# A nanobody against a bacterial DUF302 domain-containing protein

Target sequence: MQQLDYTVETKNNFEDTVISIEAKAQEKGFRVLAVHDVKATLESKGFNRDPLTIIEICNAKYASEVLAKDIKLALMLPCPICVYVEDNKTFISAMRPAAIPDFFPEADIKTIADEVDKIVVSILDEIK

Starting nanobody (VHH) sequence: QVQLVETGGGLVQAGGSLRLSCATSGFLELAILLGWYRQAPGKERELVASIIGDDRTNYADSVKGRFTISRDNAKNTISLEMNSLKPDDTAVYYCNIYSREYPGGSNWGQGTQVTVSS

Structure prediction before any mutation:
């Protein structure tokens, strides 16, 4: 059974890490659809937390293929990559696409999921 | 990170029943994938029961008709009702969840041991 997430610590600071993920995703053929500054959003509503940014990436061809197999895969799209601070260290974390097929055993998405998983893992590994 | 604590395991004779419980430290209502896994000695952890979103359940063939997964969002609890237990069900059982709001997932808990004697 695949671990549900892939998480790495980065030596880069929080803001540089976010910028690097956006650039690396584009190099690998994924569009950055949104960047959510969760700390800023929550603080504007009176809640406090340590830095967290969620970067949503998507490749339209892969997305179209999996949605044709099972529409509930829309719950997993676009792929989120998180950058967060914990104990004064910066982490990058993403859901493992390779773990998804176990939840959709009849959708025949293993090949697509494994391809996307390699890309997501490489984004994280090349930034750290 | 979401913390997960599994309880309810124990020793039971074949044909018996157990109900496992998983307490989560996060907002379970935000979870879009959740599951019960098991790991027998010398084997890899396997997904045996799952919920996708609010309403789609799936079960491994080896447990279909015998196991039922459920969630109680108000109590932040996931349950696994296990009936007609067999010696082959002997394993450490774990829960896990995923939500887009906490995409780093959750740490695996220590699990709860289920032992089914013949």
């Amino acid at each position: 059974m695949q671990q549900l997430d892939y998480t790495v610590e980065t030596k880069n600071n929080f803001e540089d890490t976010v910028i690097s993920i956006e650039a690396k995703a584009q190099e690998k053929g994924f569009r950055v659809l949104a960047v959510h500054d969760v700390k800023a959003t929550l603080e504007s509503k009176g809640f406090n937390r340590d830095p967290l940014t969620i970067i949503e990436i998507c490749n339209a061809k892969y997305a179209s293929e999996v949605l044709a197999k099972d529409i509930k895969l829309a719950l997993m799209l676009p792929c989120p990559i998180c950058v967060y601070v914990e104990d004064n260290k910066t982490f990058i974390s993403a859901m493992r696409p390779a773990a998804i097929p176990d939840f959709f055993p009849e959708a025949d998405i293993k090949t697509i999921a494994d391809e996307v998983d390699k890309i997501v893992v490489s984004i994280l590994d090349e930034i750290k | 990170q979401v913390q997960l604590v599994e309880t309810g395991g124990g020793l039971v004779q074949a044909g018996g029943s157990l109900r496992l419980s998983c307490a989560t430290s996060g907002f379970l209502e935000l979870a879009i994938l959740l599951g019960w896994y098991r790991q027998a000695p010398g084997k890899e952890r396997e997904l045996v029961a799952s919920i996708i979103g609010d309403d789609r359940t799936n079960y491994a063939d080896s447990v279909k008709g015998r196991f039922t997964i459920s969630r109680d969002n108000a109590k932040n609890t996931i349950s696994l009702e296990m009936n007609s237990l067999k010696p082959d069900d002997t394993a450490v059982y774990y829960c896990n969840i995923y939500s887009r709001e906490y995409p780093g997932g959750s740490n695996w808990g220590q699990g709860t041991q289920v032992t089914v004697s013949s």

The site spanned the target's N-terminus, several strands, and the helices bearing Leu75, Met76 and Phe103. The binder's CDR1 and CDR2 met the helices, CDR3 reached the strands and the loop around Pro78, and framework residues lay against the N-terminus. Residues are numbered sequentially along each chain, not by an antibody scheme.

All structures and shifts in binding here were predicted, not measured. Each mutant was built from the best design so far and compared with it.

## Across the three CDRs

The first mutant was L34I+S50G+N58S+G104Y. The binder's Leu34 had grazed target Phe103, Ser50 had rested against it, and Asn58 had hydrogen-bonded to its backbone. Binder Gly104 had lain loosely beside target Asp5, Thr7 and Ser93. Together the changes likely made a tighter binder, which became the best design so far. All four new residues made only light contact, and the salt bridge from binder Asp55 to target Lys72 disappeared, as did the contact of binder Tyr98 with target Met76. The contacts did not explain the gain, and no single change could be credited.

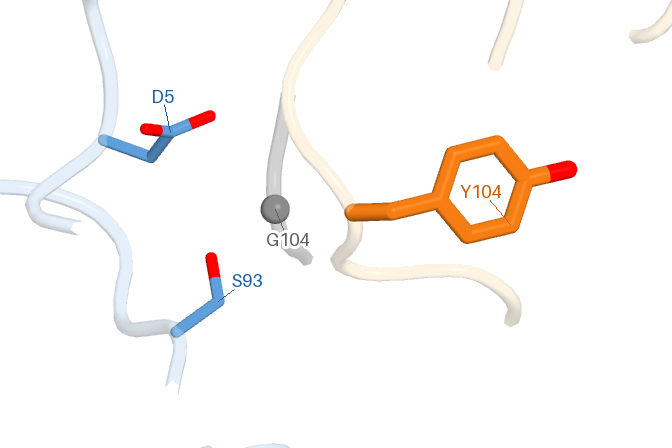
G104Y beside target Asp5 and Ser93, with the old side chain in gray, the new one in orange and target residues in blue. Throughout, dashed lines are the polar contacts of just the one model drawn; the text counts only contacts that most of the models share.

## CDR3 at the target's Glu56

R100T replaced a binder arginine that formed a salt bridge with target Glu56, hydrogen-bonded to the backbone of Met76 and Pro78, and leaned on Pro78. The predicted effect on affinity was severely detrimental. The mutant could not be placed reliably on the target. Threonine is short and neutral, so it presumably could neither reach the backbone carbonyls nor pair with the glutamate.

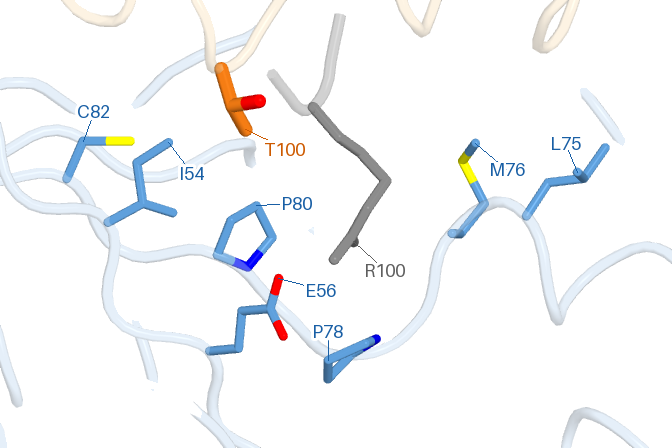
R100T with target Glu56, Met76, Pro78 and their neighbours.

R100L exchanged the same arginine, with its salt bridge and hydrogen bonds, for a hydrophobic residue. Given this change, the mutant was expected to fall far short of the best design so far. The leucine met target Pro80, while binder Tyr98 gained contacts with target Asp5 and the Met95 backbone, and binder Pro103 with target Leu52. These additions apparently could not replace a long, positive side chain donating hydrogen bonds.

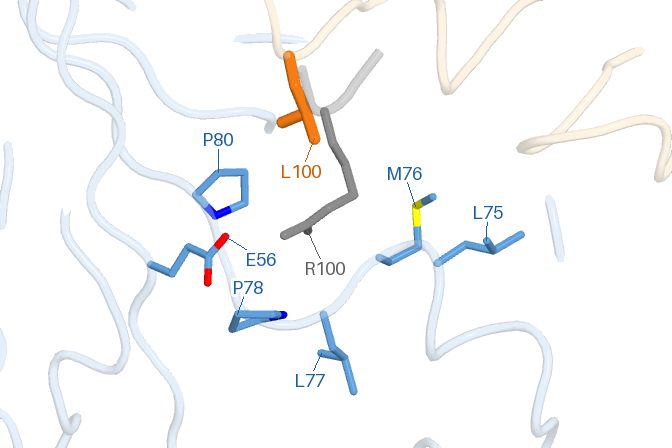
R100L with target Glu56, Pro80 and the stretch from Leu75 to Pro78.

## CDR1 and CDR2 at the target's helices

I52Y enlarged a CDR2 residue that sat against target Phe103 and Phe104. Introducing it sharply lowered the predicted affinity. No trustworthy arrangement of the complex emerged. The space beside the phenylalanines probably suited a compact aliphatic group and could not take a long ring with a polar tip.

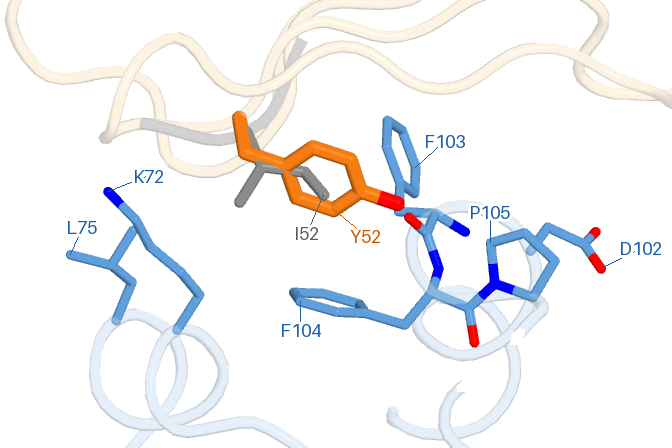
I52Y laid onto the earlier design's pose, near target Leu75, Phe103 and Phe104.

S58N restored the starting asparagine where the binder's serine only brushed target Asp102, Phe103 and Pro105. Relative to the best design so far, this made a roughly equivalent binder in the prediction, and serine was kept. Asn58 hydrogen-bonded to the backbone of target Asp102 and met Pro105, and binder Trp108 reached target Met1. Either small polar residue seemed acceptable, so N58S had probably contributed little to the first mutant's gain.

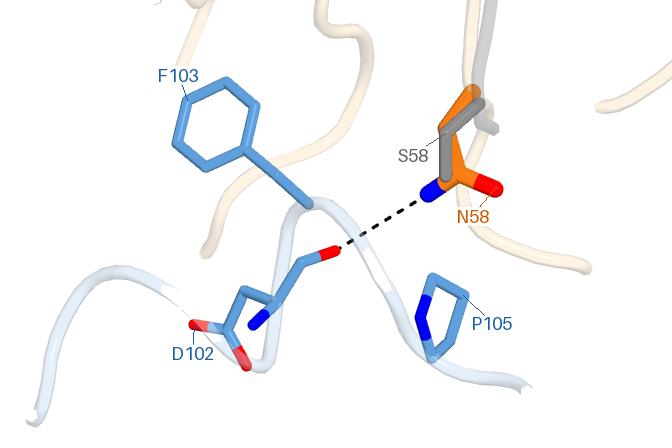
S58N beside target Asp102, Phe103 and Pro105.

I32F+I34V+G53S+R56Y altered both loops. Binder Ile32 had lain against target Leu75 and Met76, Ile34 had skimmed Phe103, and Gly53 had skimmed Leu75. Binder Arg56 had formed a salt bridge with target Asp70 and touched Lys72. Basically, the set pushed predicted binding downward. Binder Phe32 now met target Met76 and Met95, Val34 stayed marginal, Ser53 found no stable partner, and Tyr56 lay against target Lys72, Leu75 and Phe104. Besides the Asp70 bridge, binder Arg100 lost its links to target Glu56 and the Pro78 backbone. Those polar losses may have outweighed the added hydrophobic contact, though no one change could be blamed.

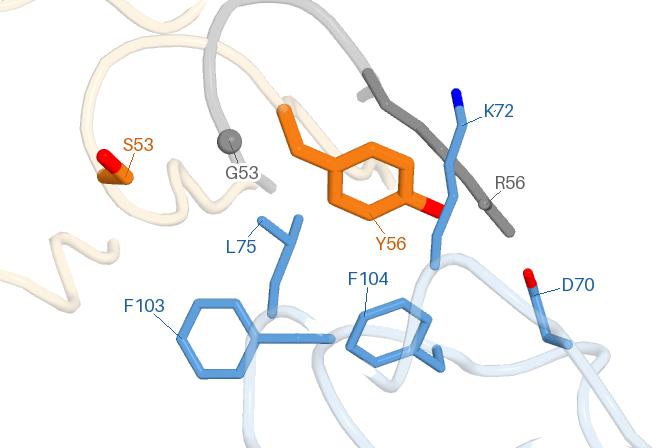
R56Y and G53S near target Asp70, Lys72, Leu75, Phe103 and Phe104.

L33A shortened a CDR1 leucine that spanned target Met76 and Phe103. It likely made the nanobody a much looser binder. Alanine reached only Phe103, although binder Arg45 and Ser58 picked up target Gln2 and Pro105, respectively. The leucine had probably filled a hydrophobic space that a methyl group left largely empty.

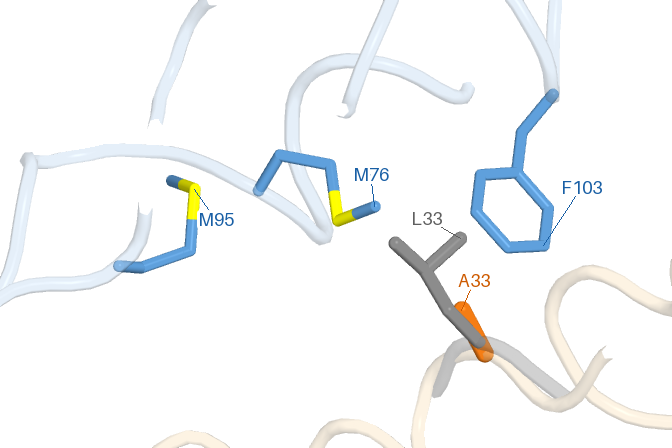
L33A with target Met76, Met95 and Phe103.

G53V added a side chain where the binder's glycine made glancing contact with target Leu75. The expected effect on affinity was detrimental. Yet the valine settled against Leu75, binder Asp54 gained a salt bridge with target Lys72, and binder Ser58 met target Pro105. The contacts therefore did not explain the result. Possibly the CDR2 turn needed a backbone shape that glycine adopts more easily than valine.

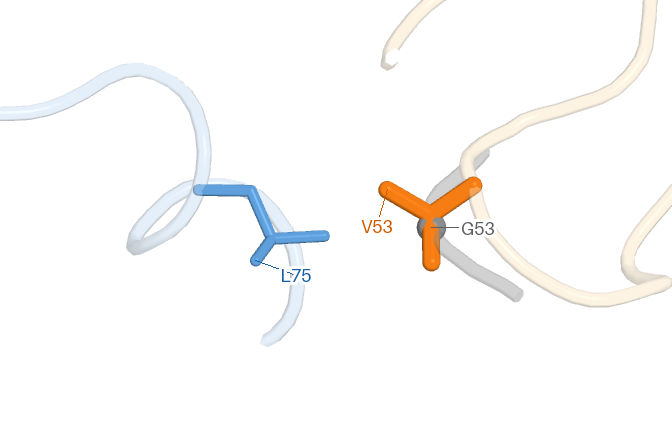
G53V next to target Leu75.

## CDR3 on the strands, and CDR1 beside it

G105L replaced a CDR3 glycine whose backbone hydrogen-bonded to target Asp5. Given this change, the mutant was expected to surpass the best design so far, and it was carried forward with the first mutant's changes. The leucine itself had no lasting contact with the target. However, binder Arg100 gained a hydrogen bond to the backbone of target Leu75, and binder Tyr104 came against target Tyr84. The benefit may have been indirect, with a less flexible loop presenting these residues better.

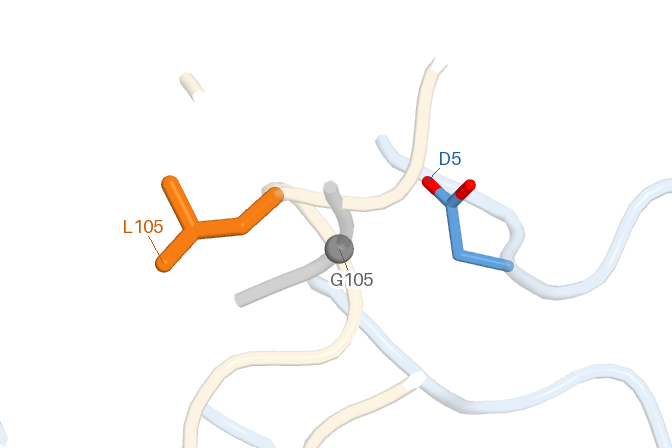
G105L near target Asp5.

L33G+I34M+Y98W+Y104K involved CDR1 and CDR3 together. Binder Leu33 now contacted target Met76, Met95 and Phe103, Ile34 grazed Phe103, and Tyr98 rested on Leu4 and Met95. Binder Tyr104 covered target Cys82, Tyr84 and Ser93, with a backbone hydrogen bond to Ser93. Introducing the set greatly lowered the modelled affinity. The binder shifted, leaving its Gly33 and Met34 with only faint contacts around target Leu4. Binder Trp98 met target Pro80, Cys82, Ala94 and Met95 and hydrogen-bonded to Ser93, while Lys104 touched target Tyr84 and formed a salt bridge with Glu86. Removing Leu33 was a plausible cause, given L33A, but this mutant did not isolate it.

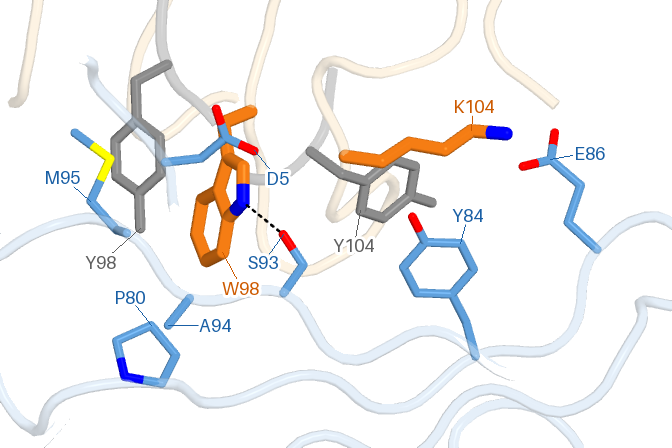
Y104K and Y98W with target Pro80, Tyr84, Glu86, Ser93 and Met95.

Y98K put a charged side chain in place of the binder tyrosine lying on target Leu4 and Met95. Relative to the best design so far, it made a far poorer predicted binder. The model gave no dependable binding position. Lysine lacks a broad ring face, and its charge would probably be costly to bury between nonpolar residues.

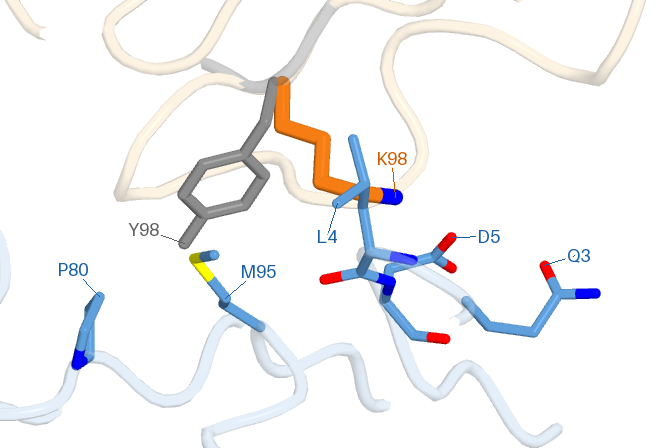
Y98K laid onto the earlier design's pose, near target Leu4, Asp5 and Met95.

## CDR1 at the hydrophobic patch

In I32L+L33Y+I34M+S58L, the outgoing Ile32 had contacted target Leu75 and Met76, Leu33 had contacted Met76, Met95 and Phe103, and Ile34 had grazed Phe103. Binder Ser58 by now hydrogen-bonded to the backbone of target Phe103. Basically, the changes pushed predicted binding steeply downward. No credible complex was found. Tyrosine may have overfilled the space at binder position 33, and a leucine side chain could not supply serine's hydrogen bond, but their effects could not be separated.

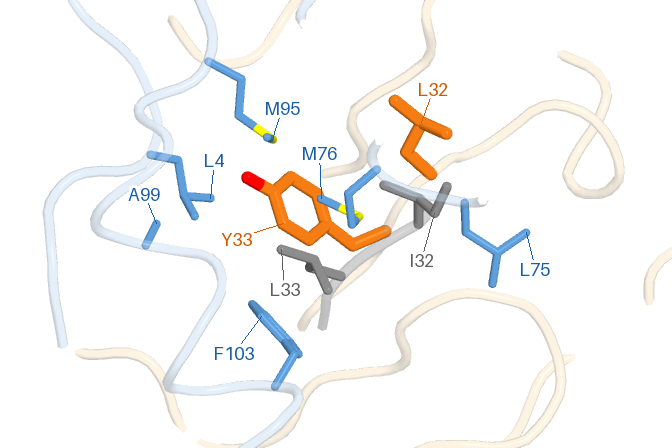
L33Y and I32L with target Leu75, Met76, Met95 and Phe103.

G35Y placed a ring where the binder's glycine lay just within reach of target Phe103. It likely made a looser binder. The tyrosine met target Leu4 and the nanobody shifted, with its Leu33 leaving target Met76 and Met95 for Leu4, and its framework forming different contacts with the N-terminus. The added bulk seemed to pry CDR1 away from the hydrophobic patch.

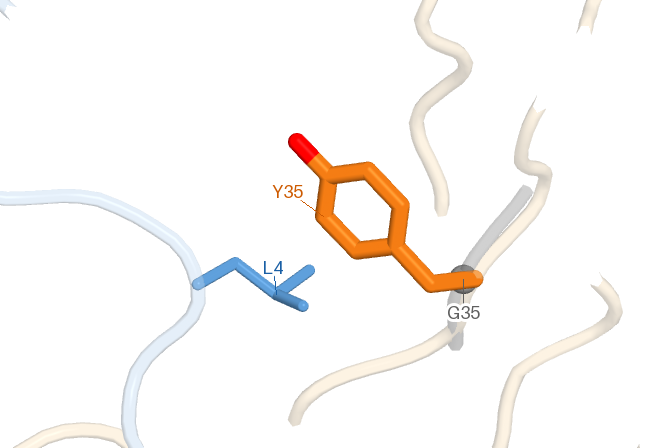
G35Y near target Leu4, with the old binder laid onto the new pose.

## CDR3 across the strands

Y104E replaced the binder ring that covered target Cys82, Tyr84 and Ser93 and whose backbone bonded to Ser93. The computed effect on affinity was detrimental. The glutamate still touched Tyr84 and formed a salt bridge with target Arg49, and binder Ser106 hydrogen-bonded to target Asp5, but this position no longer held Cys82 or Ser93. An exposed ion pair, competing with water, was probably worth less than aromatic cover of the strands.

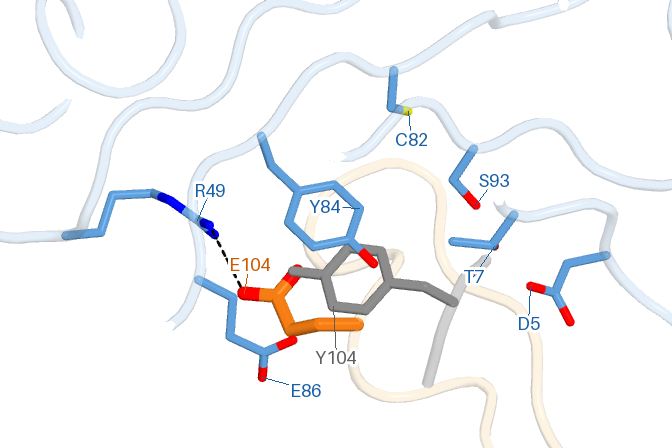
Y104E with target Arg49, Cys82, Tyr84 and Ser93.

S58W+R100L+E101D+S106R combined a CDR2 change with three in CDR3. Binder Ser58 had bonded to the backbone of target Phe103. Binder Arg100 had paired with target Glu56, bonded to the backbone of Leu75, Leu77 and Pro78, and touched Pro80. Binder Glu101 had rested on target Ile54, and Ser106 had brushed Leu4 and Asp5. Given these changes, the mutant was expected to fall far below the best design so far. Its placement on the target was too uncertain to interpret. R100L alone had been very damaging in an earlier background and could have sufficed, leaving the other changes unjudged.

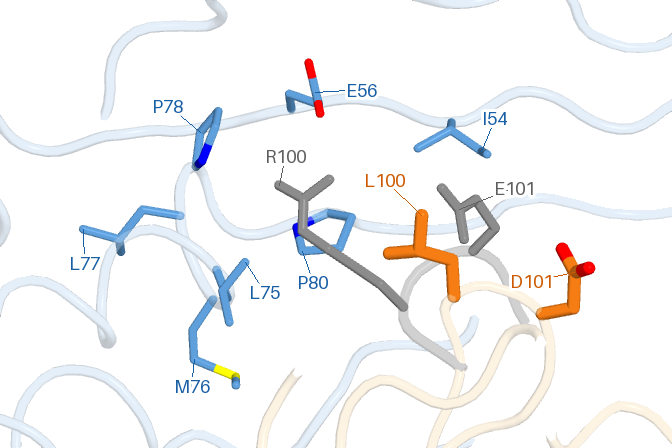
R100L and E101D laid onto the earlier design's pose, near target Ile54, Glu56, Pro78 and Pro80.

Y98L swapped the binder's ring on target Leu4 and Met95 for a smaller hydrophobic group. Introducing it lowered the predicted affinity, though less than lysine had. The leucine kept only Met95, and binder Trp108 took up contact with Leu4. Binder Leu33 lost target Met95, Arg100 lost its bond to target Leu75, and Tyr104 lost target Cys82. The tyrosine's breadth apparently helped seat the surrounding residues as well.

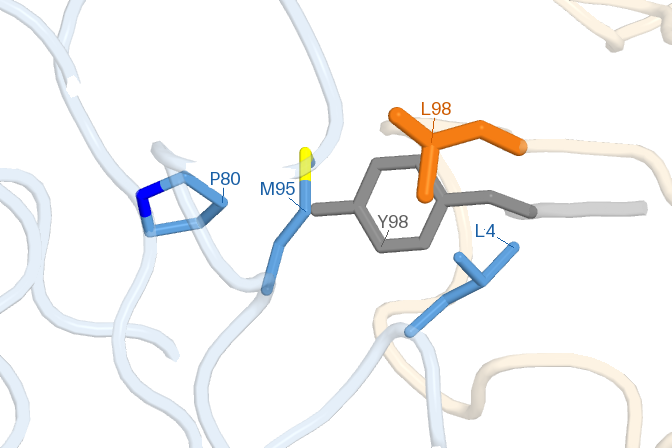
Y98L with target Leu4, Pro80 and Met95.

## CDR2 at the target's phenylalanines

I52L moved the branch point of the binder side chain lying against target Phe103 and Phe104. Relative to the best design so far, it made a poorer binder in the prediction. Leucine kept Phe104 but traded Phe103 for Leu75. Elsewhere, binder Tyr37, Tyr102 and Pro103 gained target Leu4, Ile54 and Met95, respectively. Since the two residues are the same size, shape probably mattered, with isoleucine fitting the phenylalanines better than either leucine or tyrosine.

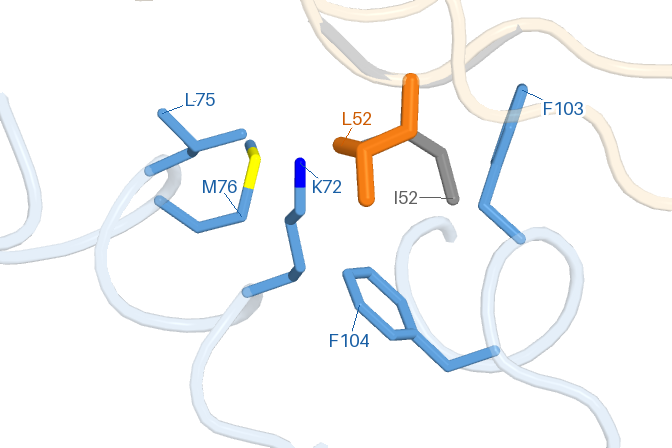
I52L with target Leu75, Phe103 and Phe104.

## What the target wants from a binder

The best design overall carried L34I+S50G+N58S+G104Y+G105L. It was predicted to bind better than the starting nanobody, with moderate confidence in the modelled interface.

Final sequence: QVQLVETGGGLVQAGGSLRLSCATSGFLELAILIGWYRQAPGKERELVAGIIGDDRTSYADSVKGRFTISRDNAKNTISLEMNSLKPDDTAVYYCNIYSREYPYLSNWGQGTQVTVSS

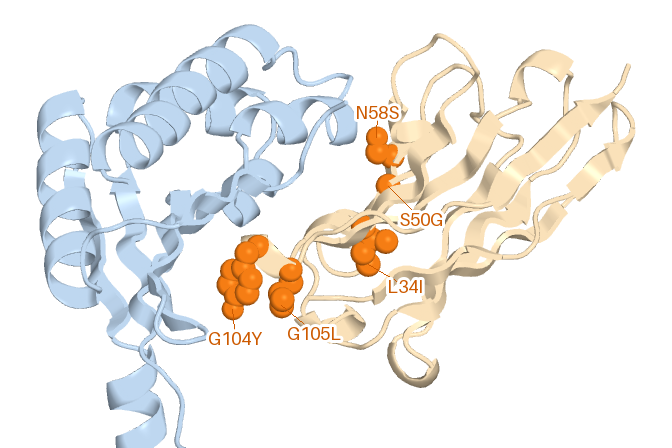
The whole final complex, with the target in pale blue, the binder in pale orange, and side chains that differ from the start as orange spheres.

The predictions favored arginine at binder position 100, pairing with target Glu56 and donating hydrogen bonds to the backbone around Pro78. They favored closely fitted aliphatic residues on the hydrophobic patch: binder Leu33 against target Met76, Met95 and Phe103, and binder Ile52 against target Phe103 and Phe104. Tyrosine was preferred at binder position 98, over target Leu4 and Met95, and at 104, over target Cys82, Tyr84 and Ser93.

Around these anchors, the models favored glycine at binder positions 35 and 53 and leucine over glycine at 105, and accepted serine or asparagine at 58. Binder Ile32 and Arg56 held their contacts in the final model but were never tested alone.

The predictions argued against removing the binder's Arg100, shrinking Leu33, reshaping Ile52, adding bulk at 35 or 53, or replacing Tyr98 or Tyr104 with a charged residue. New contacts, even salt bridges, often accompanied weaker predicted binding, so preserving the fit of the anchors appeared to matter more than adding to them.